# Fitting an antibody to an ArsR-type helix-turn-helix domain

How does an antibody grip a surface where greasy and polar groups sit side by side? This site on an HTH arsR-type domain-containing protein mixes isoleucine and leucine with histidines, acidic residues and a lysine. A binder has to cover the nonpolar parts without leaving the polar ones cut off from water and short of partners.

Target sequence: MDAQQRNQLAALFHALADPTRLQILEHLKIGEHKVKDLTEHLGLAQSTVSAHLACLRDSELVSVRTQGRASMYSLNDSPQLEQVLSKAGELSRPGITAHHWNEQHPHAEAEK

Starting antibody Fv: VH: QVQLVQSGAEVKKPGASVKVSCKAFGYTFTSHVIHWVRQAPGQGLEWVGWINPKFGLTNYAQKFQGRVTMTRDTSISTAYMELSRLRSDDTAVYYCARLEVSRYSLDIWGQGTMVTVSS VL: DIQMTQSPSSVSASVGDRVTIACRASESIFKFLNWYQQRPGKAPQLLIYAASKLESGVPSRFSGSGSGTDFTLTINSLQPEDFATYYCQQRLFTILTFGGGTKLEIK

The two are predicted to dock like this:
Amino acid sequence: MDAQQRNQLAALFHALADPTRLQILEHLKIGEHKVKDLTEHLGLAQSTVSAHLACLRDSELVSVRTQGRASMYSLNDSPQLEQVLSKAGELSRPGITAHHWNEQHPHAEAEK
Amino acid sequence: QVQLVQSGAEVKKPGASVKVSCKAFGYTFTSHVIHWVRQAPGQGLEWVGWINPKFGLTNYAQKFQGRVTMTRDTSISTAYMELSRLRSDDTAVYYCARLEVSRYSLDIWGQGTMVTVSS
Amino acid sequence: DIQMTQSPSSVSASVGDRVTIACRASESIFKFLNWYQQRPGKAPQLLIYAASKLESGVPSRFSGSGSGTDFTLTINSLQPEDFATYYCQQRLFTILTFGGGTKLEIK
């Protein structure tokens, strides 16, 4: 794996390293959503959902199109993404915590 | 008019497989996920899984994992559900239903397909 | 997984009566609950979505309420065509869970 491939792969994992973005991706598996559909279903502010969608779009995991005055978001390539997430789930273990990320940052200790 | 039309009733022996079809009319087939729901005689509704026809992506209820396969043929706007290693308790009416994201609900249902598994 | 419990499992009522059917989720599903009506020998039909919103063409005698874990379907002034089985269904995530159903029978 050369340096460009490492950077590209790291960017992908950064886009996936958020529980809310994973939840958004799960919902997009069942079809296109307006931002409003996601804000209502997830119980999040529109600006928060839009920021997550922008992150996913910048990583080419989702696409956006205009329908009237609405922005419609959809998955770009669901089968490859599903395989990645499935294998990551097999690798993860019960009890994995943000232990590594908590040590130097009070913010990383965010309460649930 | 929007509708889903399913294949006819099937009678199978234990250990066999069954493949039920669900043909979509009156809308763009790849625009909506298809859910499969079954109902044993005199019993309630039980979710089997869904298929996204655009990508062929599937999600199965854990109870059916390893025995169910959902596929589609976009050229004829048809979804399929195949259940293998049939048991007598798989006797049920199998429905396909369309998910409408704007309401997060199953707004159009097929007429159902009776599958009878008997020795 | 979220479990859905309906009560009662059956109810007998007369035309003109008011009936209330309950549905409870094992954990909060906010307002992400649908109600379906299934007449004998027919496929289910969507009745109410998002806990309280009537599907197009559904008579106003039907109403839904609730949020969180406790939900109700109310039918005011029962009509002969309302004798059917009613199912609640949660859709918080991309998987579905149905309640056990409530059979409404003519008395």

Residues are numbered sequentially along each chain, not by an antibody convention. Every structure and every effect on binding described here is computed, not measured in a laboratory. Each mutant is made from and compared with the baseline, the best design so far.

## The heavy chain's CDR-H2 and CDR-H3

Heavy W50, in CDR-H2, rests against target I30. Does heavy W50F improve predicted binding? No, it makes it far worse. The mutant has no reliable placement on the target, so its contacts are unknown, but phenylalanine may be too small to replace tryptophan's double ring.

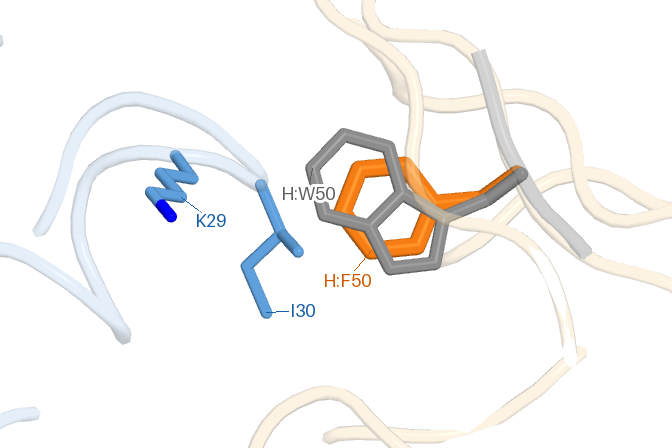
Heavy W50F beside target K29 and I30, with the old side chain gray, the new one orange and target residues blue. Throughout, dashed lines are the polar contacts of just the one model drawn; a bond that most other predictions lack is treated as absent in the text.

In the same loop, heavy F55 lies against target L75, S78 and P79. Does heavy F55K reduce modelled binding? Yes, sharply, and no dependable complex emerges. A charged, flexible lysine is probably a poor substitute for a ring on this largely nonpolar patch.

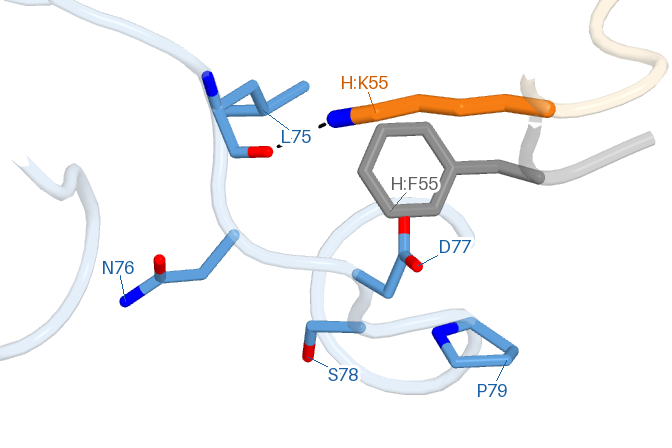
Heavy F55K with the target stretch from L75 to P79.

Heavy L57, also in CDR-H2, meets target S78 and E82. Might heavy L57D loosen the antibody's hold? Yes, the predicted hold is weaker. The binding geometry becomes uncertain, though aspartate plausibly gives up nonpolar packing while bringing a negative charge near target E82.

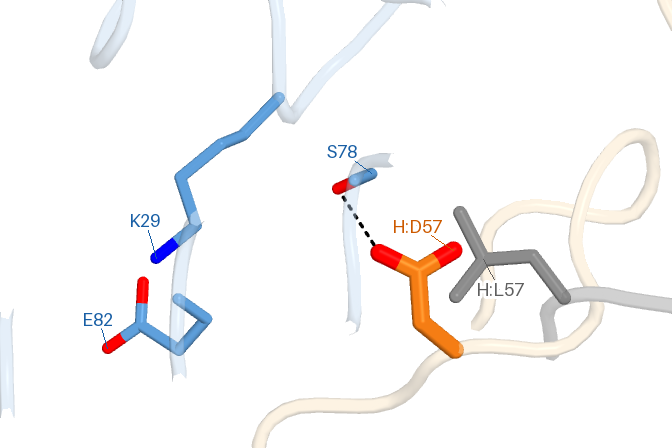
Heavy L57D with target K29, S78 and E82.

Heavy F55N puts a neutral amide in place of the ring that covers target L75, S78 and P79. Should this mutant count as a downgrade? Yes, it is predicted to be one, again without a trustworthy structure. Asparagine costs less than lysine, which suggests that losing the ring hurts and that lysine's charge or length adds to the damage.

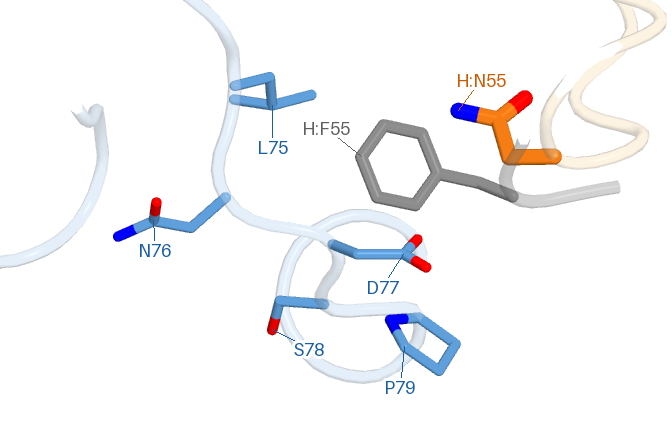
Heavy F55N with the target stretch from L75 to P79.

Heavy W50Y swaps the tryptophan on target I30 for a ring bearing a hydroxyl. Does it improve computed binding? No, binding is far worse, and where the antibody sits is unclear. Since both single rings fall short, tryptophan's size and shape seem to matter beyond being aromatic.

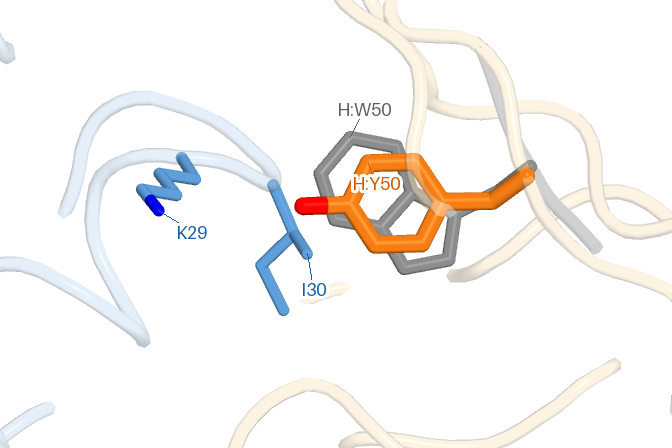
Heavy W50Y with target K29 and I30.

Over in CDR-H3, heavy V101 leans on target H33. Does heavy V101P reduce predicted binding? Yes, by a wide margin. There is no reliable complex to inspect, but proline restricts the backbone and removes its amide hydrogen, which could distort the loop. The starting design remains the baseline.

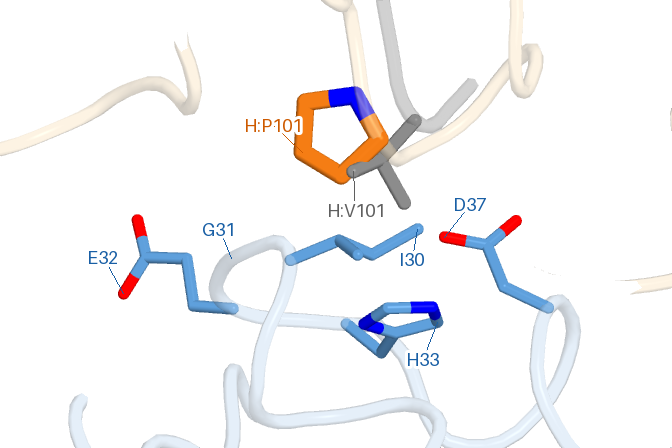
Heavy V101P with target I30, G31, E32 and H33.

## CDR-L3 and CDR-H3 around the target's histidines

Light R91, in CDR-L3, hydrogen-bonds to target H41 through both backbone and side chain. Does trimming it with light R91G weaken the hold? No, the modelled hold becomes firmer, and this mutant is the new baseline. Glycine keeps the backbone bond. Arginine's bulk or charge may have cost more than its side-chain bond repaid.

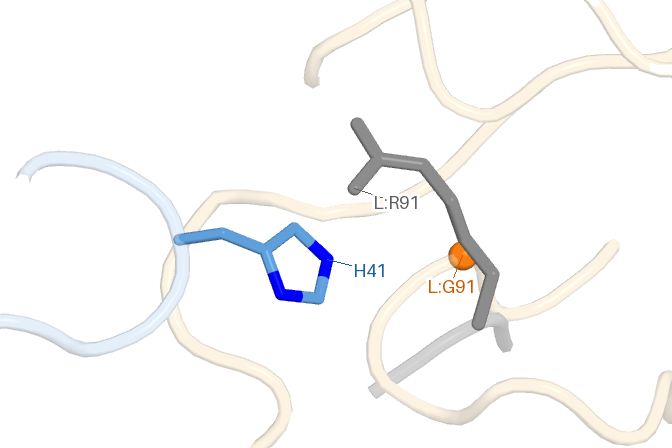
Light R91G with target H41.

Next door, light L92 also makes a backbone hydrogen bond to target H41. Is light L92I a step down from the baseline? No, it is predicted to be a sideways move, and leucine stays. Isoleucine only grazes target H27 and H41, and heavy V101 loses a contact that it has with target G31 in the baseline. The contacts do not explain why these losses cost so little.

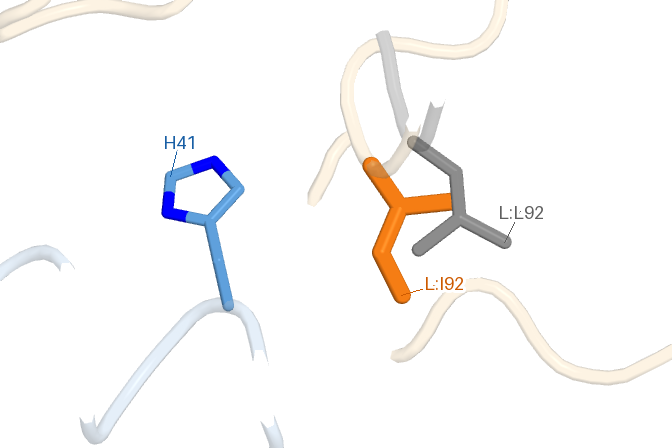
Light L92I with target H41.

In this baseline, heavy V101 touches target I30, G31 and H33. Does heavy V101L improve predicted binding? Yes, greatly, and the edit is carried forward alongside light R91G. Leucine meets the same residues, perhaps filling the space more snugly without proline's backbone constraint.

Contacts change elsewhere too. Light F30 now reaches target G43 and light L92 settles against target H41, while heavy F55 leaves target L75 and light G91 loses its backbone bond to target H41. Some of the gain may come from this wider adjustment.

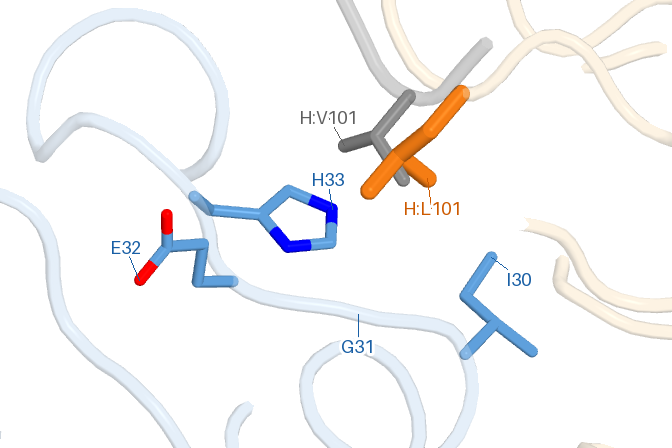
Heavy V101L with target I30, G31, E32 and H33.

## CDR-L1 at the end of a target helix

Light F32 sits against target E40 and H41. Does light F32R reduce computed binding? Yes, severely. Arginine touches target H41 and hydrogen-bonds to its backbone, but forms no salt bridge with target E40. The antibody shifts, parting heavy W50 from target K29 and heavy L57 from target E82, and breaking the bond between heavy Y104 and target H27. The new bond apparently cannot pay for that disturbance.

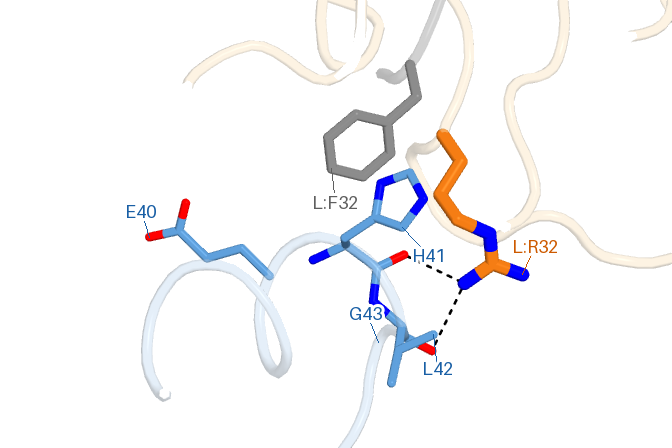
Light F32R with target E40, H41, L42 and G43.

Light F32L keeps the position beside target E40 and H41 nonpolar. Might it still loosen the hold? Yes, the expected hold is much weaker. Leucine retains target H41 but misses E40, and both heavy Y104 and light T94 lose touch with target H27. Taken with arginine, this suggests that phenylalanine's broad, flat ring helps seat the neighboring loops.

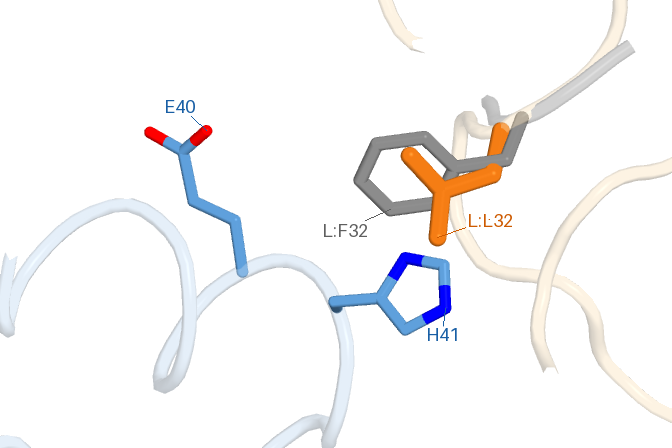
Light F32L with target E40 and H41.

Light F30 rests on target G43, in the loop just past the helix. Should light F30Y be considered a downgrade? Yes, a large one in the prediction, so the baseline stands. Tyrosine finds no lasting contact with the target, possibly because its added hydroxyl is hard to accommodate close to the target's backbone.

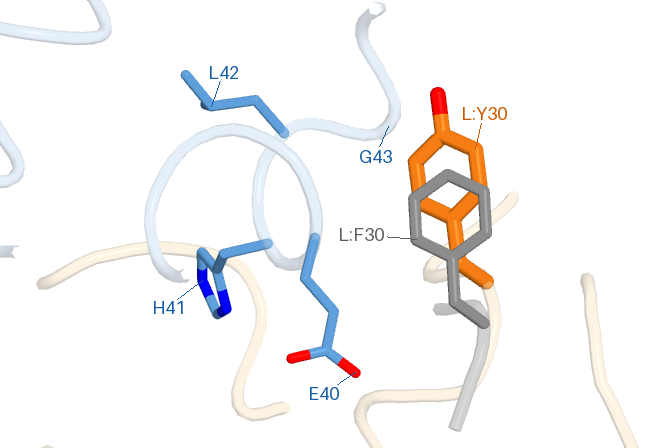
Light F30Y with target E40, H41, L42 and G43.

## CDR-L3 and CDR-H1 near target H27 and I30

Light F93, in CDR-L3, only brushes target Q23 and H27. Does light F93N improve modelled binding? Yes, and the edit joins the baseline. Asparagine makes just a glancing contact with target H27, so direct contacts do not account for the gain. A small polar residue may suit this loop better than a ring with little to cover.

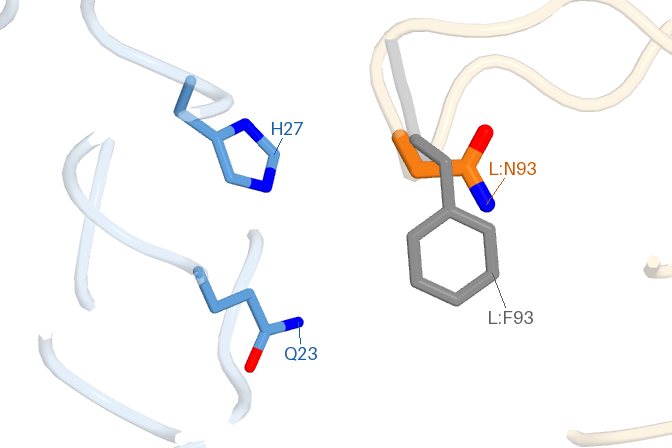
Light F93N with target Q23 and H27.

Heavy V33, in CDR-H1, presses on target I30. Does heavy V33N reduce predicted binding? Yes, steeply, leaving no credible bound arrangement. A polar amide probably fits badly in the nonpolar cluster around that isoleucine, where it would shed water with little in return.

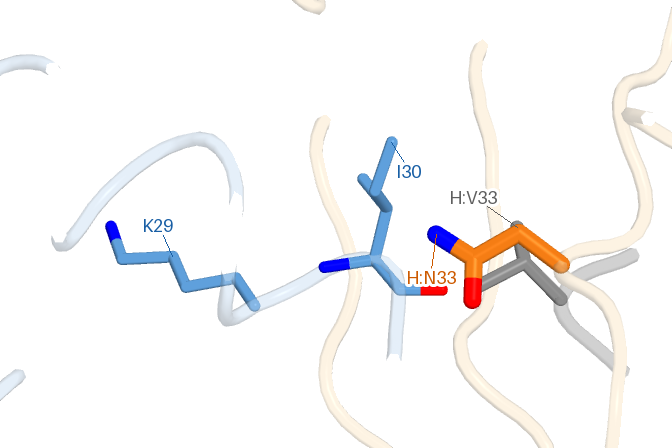
Heavy V33N with target K29 and I30.

Light L92 now lies against target H41 as well as making a backbone hydrogen bond to it. Does light L92T weaken the hold? Yes, the computed hold is far weaker, and leucine is kept. Threonine makes its backbone bond to target H27 instead, and light F30 loses target G43. Isoleucine was tolerated, albeit in an earlier baseline, so threonine's smaller size or polarity is a likelier cause than the branching they share.

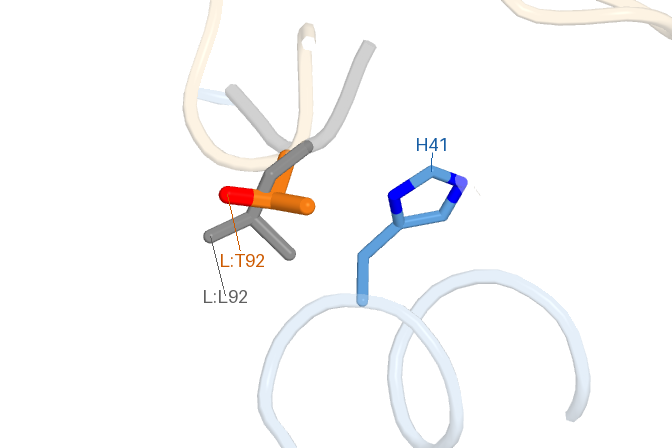
Light L92T with target H41.

## The interface as a whole

The best design of the series carries heavy V101L + light R91G + light F93N. It is predicted to bind far better than the starting antibody, and its interface is modelled with confidence.

Its sequence: VH: QVQLVQSGAEVKKPGASVKVSCKAFGYTFTSHVIHWVRQAPGQGLEWVGWINPKFGLTNYAQKFQGRVTMTRDTSISTAYMELSRLRSDDTAVYYCARLELSRYSLDIWGQGTMVTVSS VL: DIQMTQSPSSVSASVGDRVTIACRASESIFKFLNWYQQRPGKAPQLLIYAASKLESGVPSRFSGSGSGTDFTLTINSLQPEDFATYYCQQGLNTILTFGGGTKLEIK

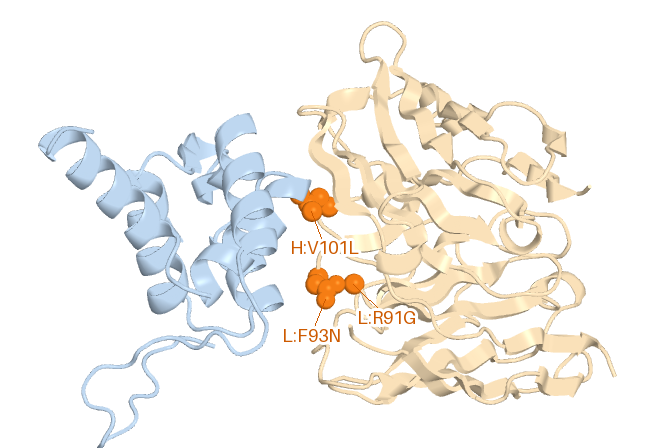
The whole final complex, with the target pale blue, the antibody pale orange and the side chains that differ from the start as orange spheres.

What does this target want from a binder? The predictions favor a largely nonpolar enclosure for target I30, built from heavy V33, W50, L99, L101 and Y104 together with light T94. Among the residues compared, they prefer valine at heavy 33, tryptophan at heavy 50 and leucine at heavy 101. Hydrogen bonds border this cluster, from heavy N52 to the backbone of target K29 and from heavy Y104 to target H27 and H33.

On one flank, the predictions favor the ring of heavy F55, which ends up against target D77, and the nonpolar heavy L57 against target K29 and E82. On the other, they favor phenylalanines at light 30 and 32 over target G43, E40 and H41, with a leucine-sized nonpolar residue at light 92 beside target H41. Light 91 and 93 do better with less bulk, as glycine and asparagine.

The predictions argue against shrinking the rings that lie on the target, adding a hydroxyl at light 30 or placing proline at heavy 101. They also discourage trading nonpolar packing for polar or charged side chains, even where an opposite charge on the target lies nearby.